# Shaping a minibinder against a plasmid stabilization protein

The starting design is a 79-residue minibinder that rests its first and third helices against a mostly helical face of its target, a plasmid stabilization system protein from Bacteroidia. All structures and outcomes here are computed, and none has been tested experimentally.

Target sequence: MEDYKISWTSRAVKDLRKIYNFYTEQIGEDKAFEIIQSLVNQVDILSDSKFVEIGAVDEQFSHLKRTYKKLIEHNIKITYRTSDNSNTVYINRVFDTRQNPNKNK

Starting binder: MKSSKEVLKLFFADLAEEMAESFGVSEEQYLQSVKFAFEFAEEYGLSSEDALLVMKQIRETGSGDKESIEKFIEELKAQ

The predicted pose of the binder on its target:
């Protein structure tokens, strides 16, 4: 089994903050904290090559040259790609699919 | 390029103004709790998930005492 490094793009980090702020206002900080914890845990699982290959292709990014994959956890989509040259999984976007699907771009 | 632990440390540090106000502590006190949590996580080889639980424990107890945090970590690993 090969291990991948996990690398968050600046855009994905900003996405994460938006999710935290939204859920803090809607259902309280304790629940928002749990959501962040769950999302990061899901991302860290992608370092295992078995799990990185299970993700579905993200068709919303199919217009781009690179192929992006997605994981969905309780209405939050994590979009990522792998690079075998750098042995890295790049976390591209983190979206709440119920909040505003048009912001997935 | 940022690892998940590095992202979490920076993420919660960037929220210091909001978090410190919410918990009624100074920004310095809050930032110290973030620092302690991630230093312990590195020392004990904790996952990102467990690092966040340590940070929450320090915040809720108001204690960054090393012995208490070590006991908490041992209880986490026993689960």
């Amino acid at each position: 089994m090969e291990d991948y490094k996990i690398s968050w793009t600046s855009r994905a980090v900003k996405d994460l903050r938006k999710i935290y702020n939204f859920y803090t206002e809607q259902i309280g900080e304790d629940k928002a904290f749990e959501i962040i914890q769950s999302l990061v845990n899901q991302v860290d699982i992608l370092s295992d090559s078995k799990f990185v290959e299970i993700g579905a292709v993200d068709e919303q990014f199919s217009h781009l040259k690179r192929t992006y994959k997605k994981l969905i956890e309780h209405n939050i989509k994590i979009t990522y790609r792998t690079s075998d040259n750098s042995n890295t999984v790049y976390i591209n976007r983190v979206f709440d699919t119920r909040q505003n699907p048009n912001k997935n771009k | 390029m940022k690892s998940s632990k590095e992202v979490l440390k920076l993420f919660f540090a960037d929220l210091a103004e909001e978090m410190a106000e919410s918990f009624g502590v100074s920004e310095e006190q809050y930032l110290q709790s973030v620092k302690f949590a991630f230093e312990f996580a590195e020392e004990y080889g904790l996952s990102s998930e467990d690092a966040l639980l340590v940070m929450k424990q320090i915040r809720e107890t108001g204690s960054g005492d090393k012995e208490s945090i070590e006991k908490f970590i041992e209880e986490l690993k026993a689960q």

Along binder helix 1, V7, L8, F11, F12 and L15 form a hydrophobic strip against target W8, V13, L16, R17, Y20, F33 and V40. Helix 3 lies over target F33 and Q37. Two salt bridges join the chains, from binder E18 to target R17 and from binder R59 to target D30.

Each variant is built on the parent, the best design so far, and compared with it. Residues belong to the binder unless marked as the target's.

## The face of helix 1

Q: S4 hydrogen-bonds to target W8 and D44, D14 grazes target R17, and E18 forms a salt bridge with that arginine. Is S4Q+D14E+E18Q a good or bad idea for binding?

A: A good idea: predicted affinity rises, and this variant becomes the parent. The binder shifts, giving up the contacts of M1 and K2 with the target's strand. Q4 lies against target V40 and D44 and hydrogen-bonds to target N41. E14 forms salt bridges with target K14 and R17, Q18 hydrogen-bonds to target N21, and F11 gains target F33. Longer side chains at 4 and 14 may reach their partners more easily, but no single mutation can take the credit.

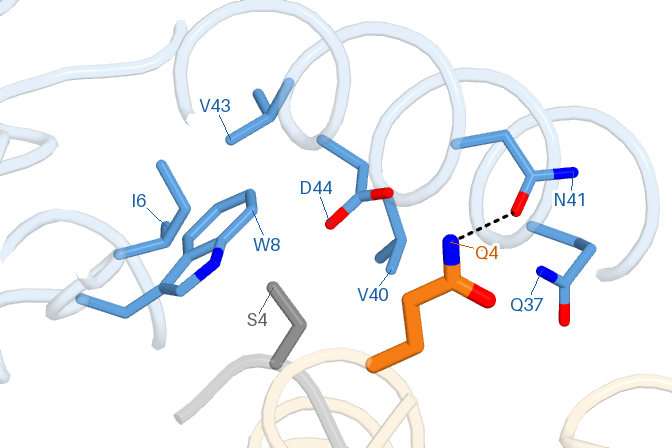
S4Q, with the old side chain in grey, the new one in orange, and target residues including W8, V40, N41 and D44 in blue. Throughout, dashed lines are the polar contacts of just the one model drawn; the text follows the consensus of the predictions, so the two can differ.

Q: M1 brushes target D44, F11 nestles among target L16, Y20, F33 and I36, and L52 rests on target Q37. Is M1K+F11D+L52N favourable or unfavourable?

A: Strongly unfavourable in the prediction, so the parent stays. The variant cannot be placed reliably on the target. A carboxylate in the hydrophobic pocket around F11 is a likely cause, though the other mutations may contribute.

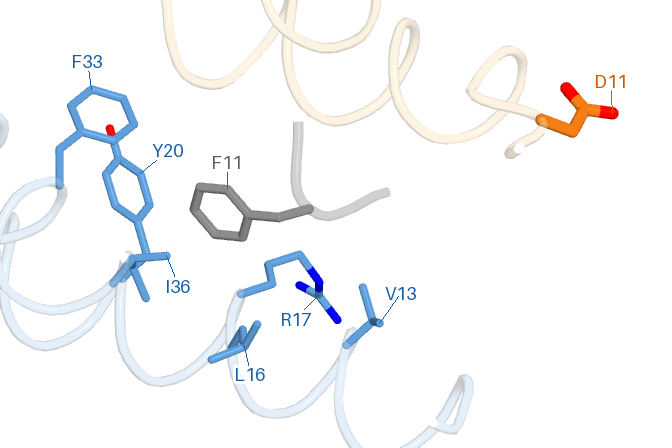
F11D laid onto the parent's pose, near target L16, Y20, F33 and I36.

Q: Would F11I alone, replacing the ring held by target L16, Y20, F33 and I36, leave binding unaffected?

A: No, predicted binding drops sharply, and the parent is kept. No dependable bound arrangement emerges. Hydrophobicity alone seems insufficient: isoleucine is shorter and branched near the backbone, and probably cannot fill the space of a flat aromatic ring.

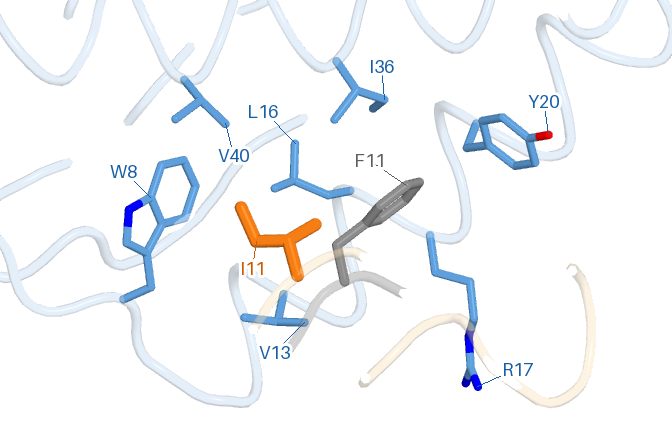
F11I beside target L16, R17, Y20 and I36.

Q: L8 lightly touches target I36, Q37 and V40, L10 leans on target V13, and F11 occupies its pocket. Any binding penalty from L8R+L10F+F11H?

A: Yes, a large predicted penalty, and the variant is dropped. Its position on the target is uncertain. Arginine and histidine both add polarity to the hydrophobic strip, a plausible cost that cannot be separated from the extra bulk at position 10.

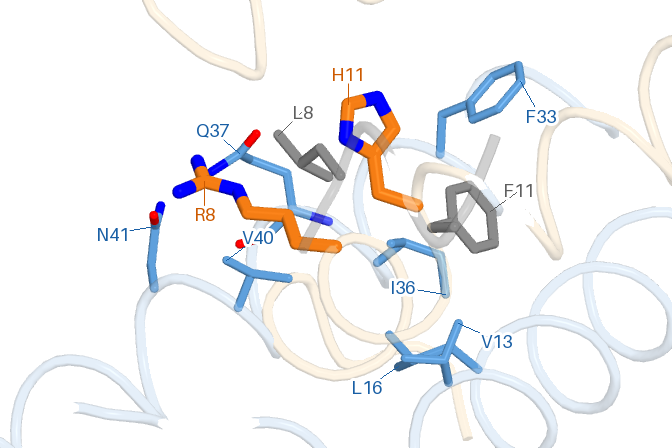
F11H and L8R laid onto the parent's pose, with target L16, F33, I36, Q37 and V40.

Q: Q4 lies against target V40 and D44 and hydrogen-bonds to target N41. Q4V: good idea or bad idea?

A: A bad idea; modelled binding drops, and Q4 stays. The bound structure is too uncertain to read contacts from. Valine's short side chain cannot form hydrogen bonds, so it probably serves this partly polar patch less well.

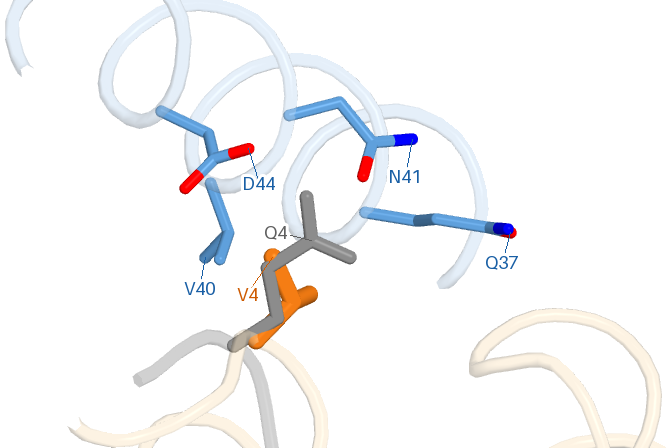
Q4V near target Q37, V40, N41 and D44.

Q: L8 makes only glancing contact with target I36, Q37 and V40. Does L8E count as favourable or unfavourable?

A: Unfavourable, by a wide predicted margin, so the parent stands. No convincing complex forms in the model. Even with little direct contact, this position may be too enclosed for a charge, or leucine may help hold the binder's helices together.

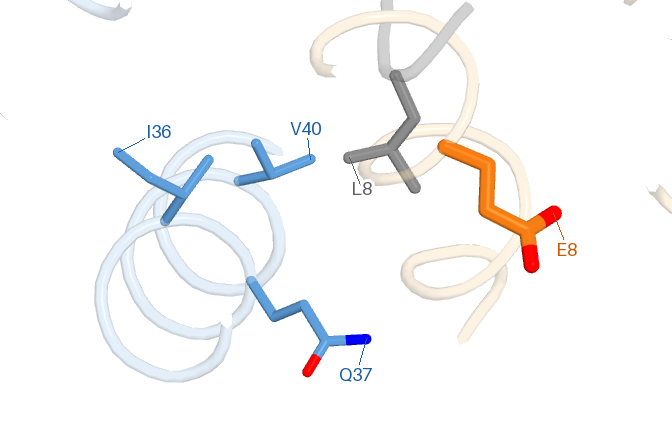
L8E facing target I36, Q37 and V40.

## The rim of the interface

Q: On helix 3, E49 just reaches target Q37 and N41. Is it true that E49R would leave binding unaffected?

A: Yes, predicted binding is essentially unchanged, and the mutation is not carried forward. R49 skims target V40, N41 and D44, and the binder shifts. M1 meets target Y90, Q4 trades target V40 and N41 for target W8 and V43, and V7 leaves target V40. These gains and losses may roughly cancel.

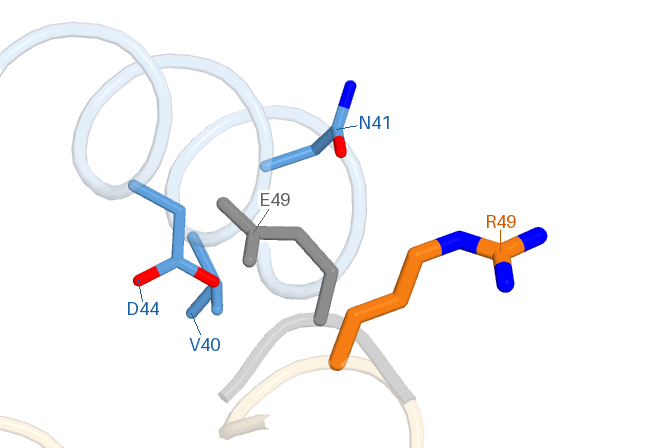
E49R near target V40, N41 and D44, with the parent laid onto the variant's pose.

Q: L10 sits against target V13. Does L10M carry a binding penalty?

A: None; the prediction shows a bonus, and this variant becomes the parent. M10 touches the same valine, so the contacts do not explain the gain. The flexible, unbranched methionine may simply fit it more comfortably.

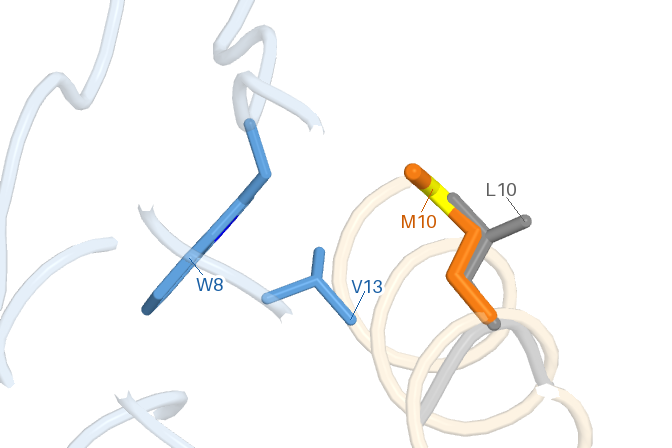
L10M beside target W8 and V13.

Q: E60 lies close to another negative charge, target D30. Is E60K a good or bad idea?

A: A good one: computed affinity rises, and K60 joins the parent. The lysine makes no lasting contact with the target, so the benefit probably comes from removing the repulsion between two carboxylates.

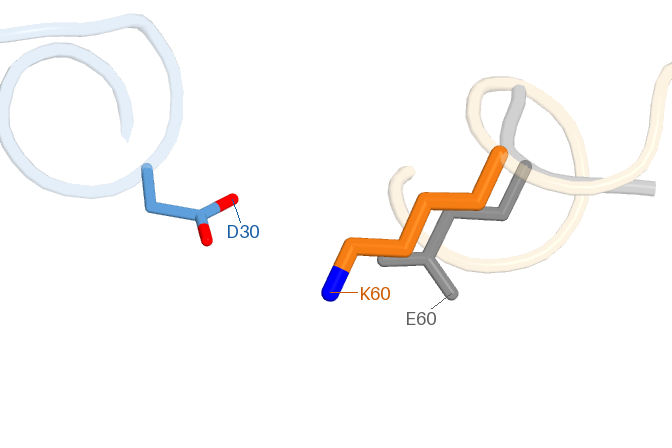
E60K with target D30.

Q: In this parent, Q4 contacts target V40 and hydrogen-bonds to target D44, while E49 rests on target Q37 and hydrogen-bonds to target N41. Is Q4F+E49R favourable or unfavourable?

A: It is predicted to be very unfavourable and is set aside. The binder finds no well-defined position. E49R was neutral in an earlier parent, which casts suspicion on the bulky, nonpolar F4. However, E49 now has a hydrogen bond to lose, so either mutation could matter.

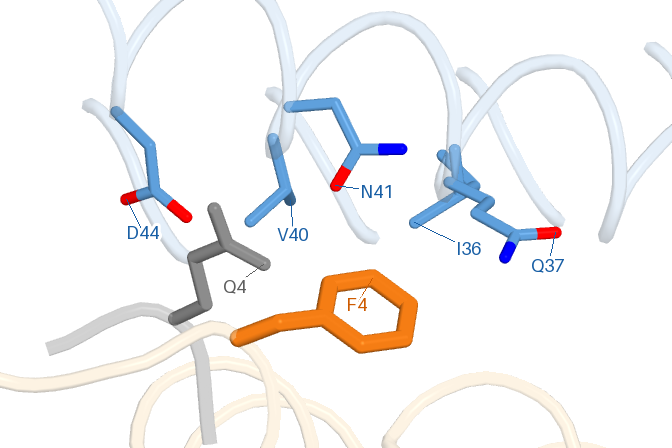
Q4F near target Q37, V40, N41 and D44.

## Around target F33

Q: F12 lies against target F33. Would binding be unaffected by F12L?

A: No, it is predicted to fall steeply, and F12 stays. L12 still touches target F33, but K56 leaves that ring, and S48 and E49 lose their hydrogen bonds to target Q37 and N41. Meanwhile F11 gains target R17, and K56 forms a salt bridge with target D30. The larger phenylalanine may help seat helix 3, which would explain why the losses appear there.

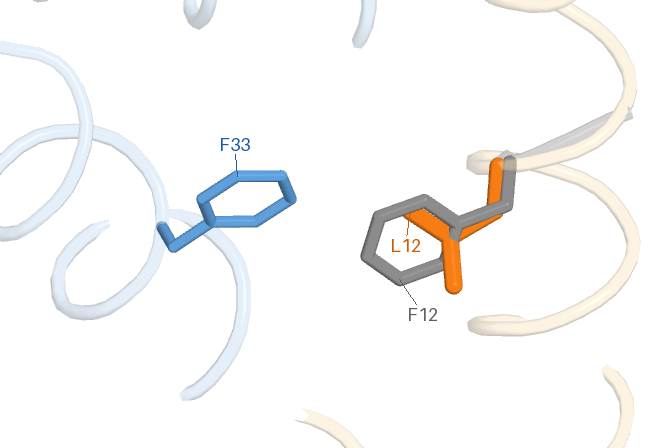
F12L beside target F33.

Q: L52 contacts target F33 and Q37, while L53 now has no consistent partner on the target. Any penalty from L52M+L53K?

A: None; predicted binding improves, and both mutations enter the parent. M52 keeps the same partners and K53 has no stable one, so the contacts leave the gain unexplained. Methionine may fit better, or lysine may suit an exposed position.

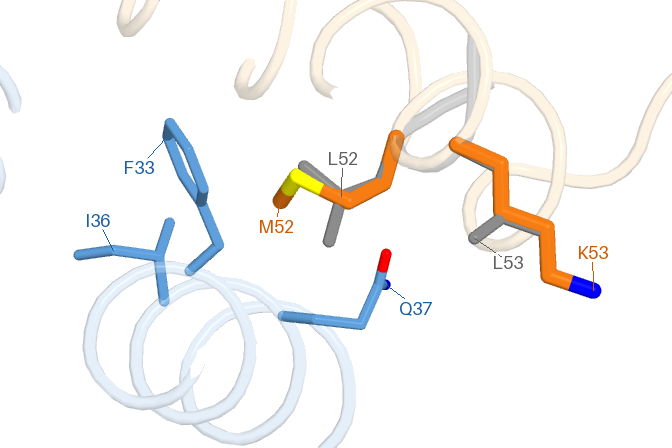
L52M+L53K with target F33, I36 and Q37.

Q: L15 leans on target R17 and Y20, and M52 on target F33 and Q37. L15I+M52K: good idea or bad idea?

A: A bad idea; modelled binding is far weaker, and the parent is retained. No trustworthy placement remains. Lysine may bury a charge beside the target's ring, and isoleucine's branching may disturb helix 1, but neither is tested alone.

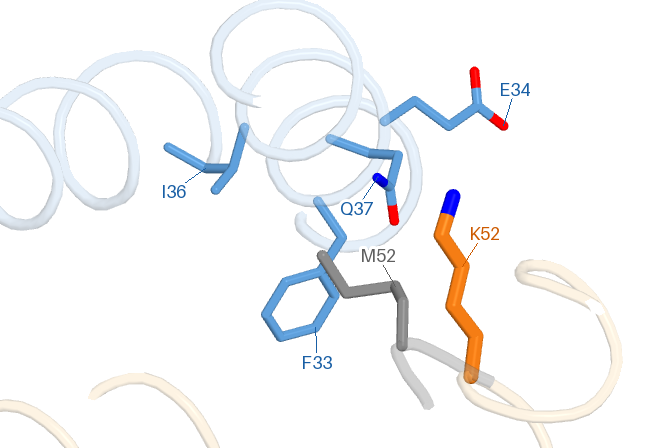
M52K laid onto the parent's pose, near target F33, E34, I36 and Q37.

## The middle of helix 1

Q: E14 lies along target V13, K14 and R17, forming a salt bridge with the arginine. Is E14Q favourable or unfavourable?

A: Highly unfavourable, according to the prediction, so E14 stays. Q14 only grazes target R17, and M19 loses target Y20, although F11 gains contact with the arginine. Because glutamine is nearly the same size as glutamate, the negative charge is probably what matters.

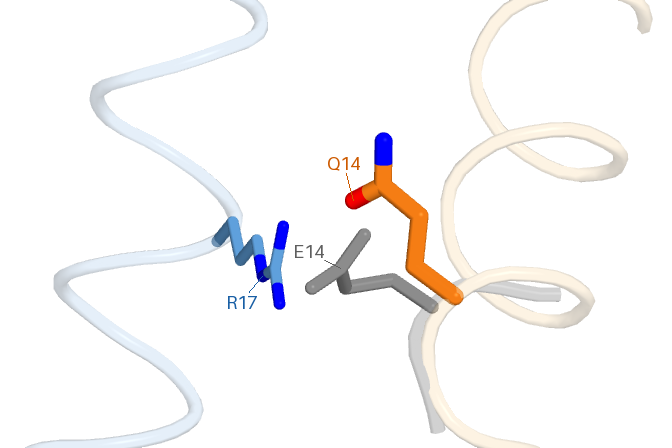
E14Q and target R17, with the parent laid onto the variant's pose.

Q: L8 skims target I36, Q37 and V40, and F12 meets target F33. Is it true that L8Y+F12V would leave binding as it is?

A: No, expected binding falls a long way, and the variant is discarded. The model cannot settle how it binds. Valine removes the ring, as the costly F12L did, and tyrosine may also crowd position 8. Their shares of the loss are unknown.

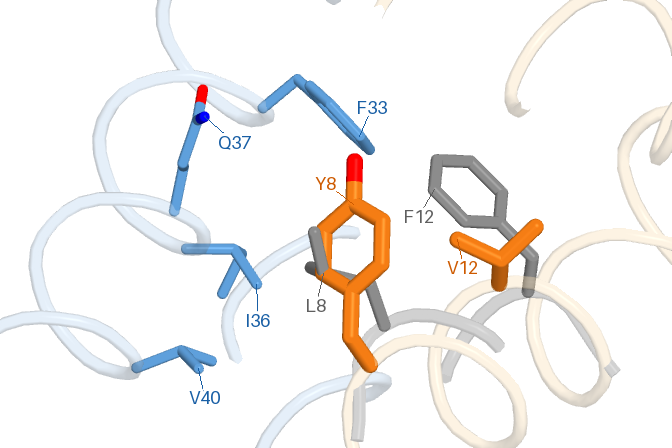
L8Y+F12V facing target F33, I36, Q37 and V40.

Q: Q4 touches target V40 and hydrogen-bonds to target D44, and F11 sits among target L16, Y20, F33 and I36. Is there a binding penalty from Q4N+F11Y?

A: Yes, a heavy one is predicted, and the parent is unchanged. The variant's contacts cannot be assigned with confidence. Both mutations look conservative, but asparagine shortens the amide's reach and tyrosine brings a hydroxyl into a hydrophobic pocket. Either could be responsible.

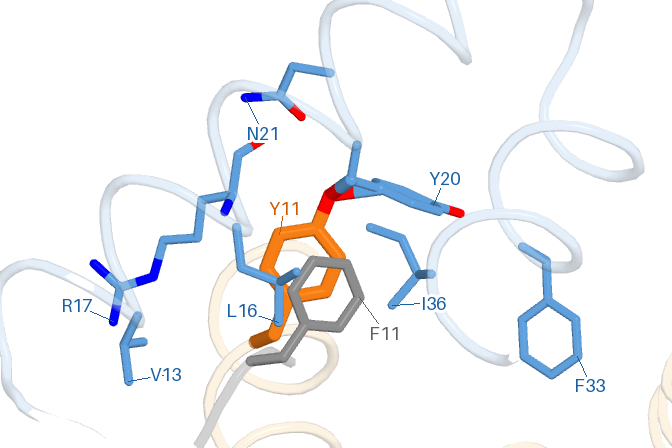
F11Y among target L16, Y20, N21, F33 and I36.

## Along helix 3

Q: S48 hydrogen-bonds to target Q37. Is S48N a good or bad idea for binding?

A: A bad idea, with a large drop in predicted affinity, so S48 stays. N48 hardly reaches target Q37, and neighbouring E49 loses its hold on target Q37 and N41. Farther along, K56 pairs with target D30 and R59 meets target F33. The larger side chain may push the start of helix 3 away from the target.

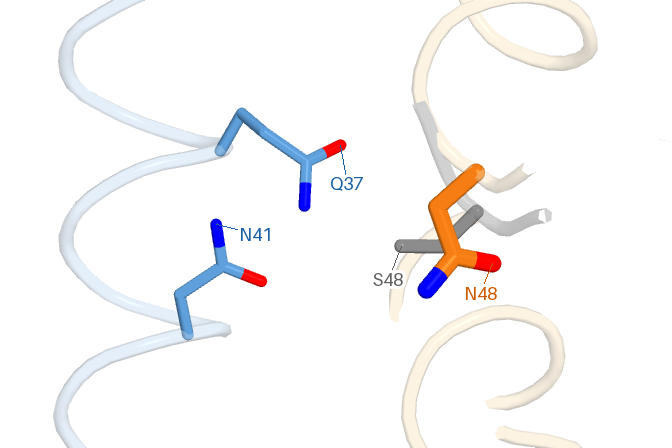
S48N near target Q37 and N41.

Q: K56 rests on target F33. Is K56M favourable or unfavourable?

A: Neither; it looks neutral in the prediction, and the parent keeps K56. M56 lies on the same ring, suggesting that lysine contributes here mainly through its hydrocarbon chain.

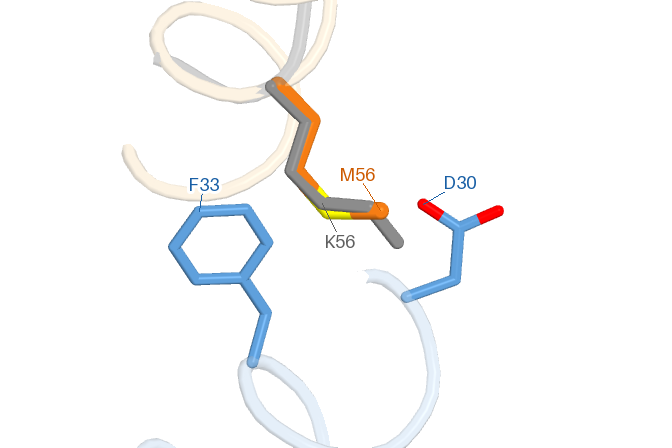
K56M with target D30 and F33.

## The whole interface

The best design carries S4Q+L10M+D14E+E18Q+L52M+L53K+E60K. It is predicted to bind far better than the starting design, and its interface is modelled with confidence.

Final binder: MKSQKEVLKMFFAELAEQMAESFGVSEEQYLQSVKFAFEFAEEYGLSSEDAMKVMKQIRKTGSGDKESIEKFIEELKAQ

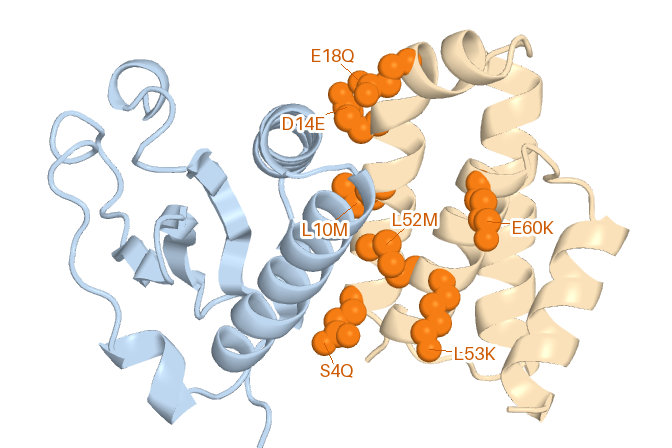
The final complex, with the target in pale blue, the binder in pale orange, and side chains that differ from the start as orange spheres.

The predictions favour a binder centred on two phenylalanines: F11 in the pocket of target L16, Y20, F33 and I36, and F12 against target F33. Nonpolar side chains surround them at V7, L8, M10, L15, M19 and M52, with methionine preferred to leucine at position 10.

Around this centre, they favour a negatively charged glutamate at 14 for target R17, glutamine at 4 for target V40 and D44, and a small serine at 48 for target Q37. Position 60 does better with lysine than with an acid near target D30. There is some freedom at 56, which accepts methionine, and perhaps at 49, where an earlier parent tolerates arginine.

The predictions argue against replacing either central ring with a smaller aliphatic side chain, placing a charge at 8, putting valine at 4, neutralizing E14, or enlarging S48 to asparagine. Polar replacements at 11 and 52 also look risky, though they appear only alongside other mutations.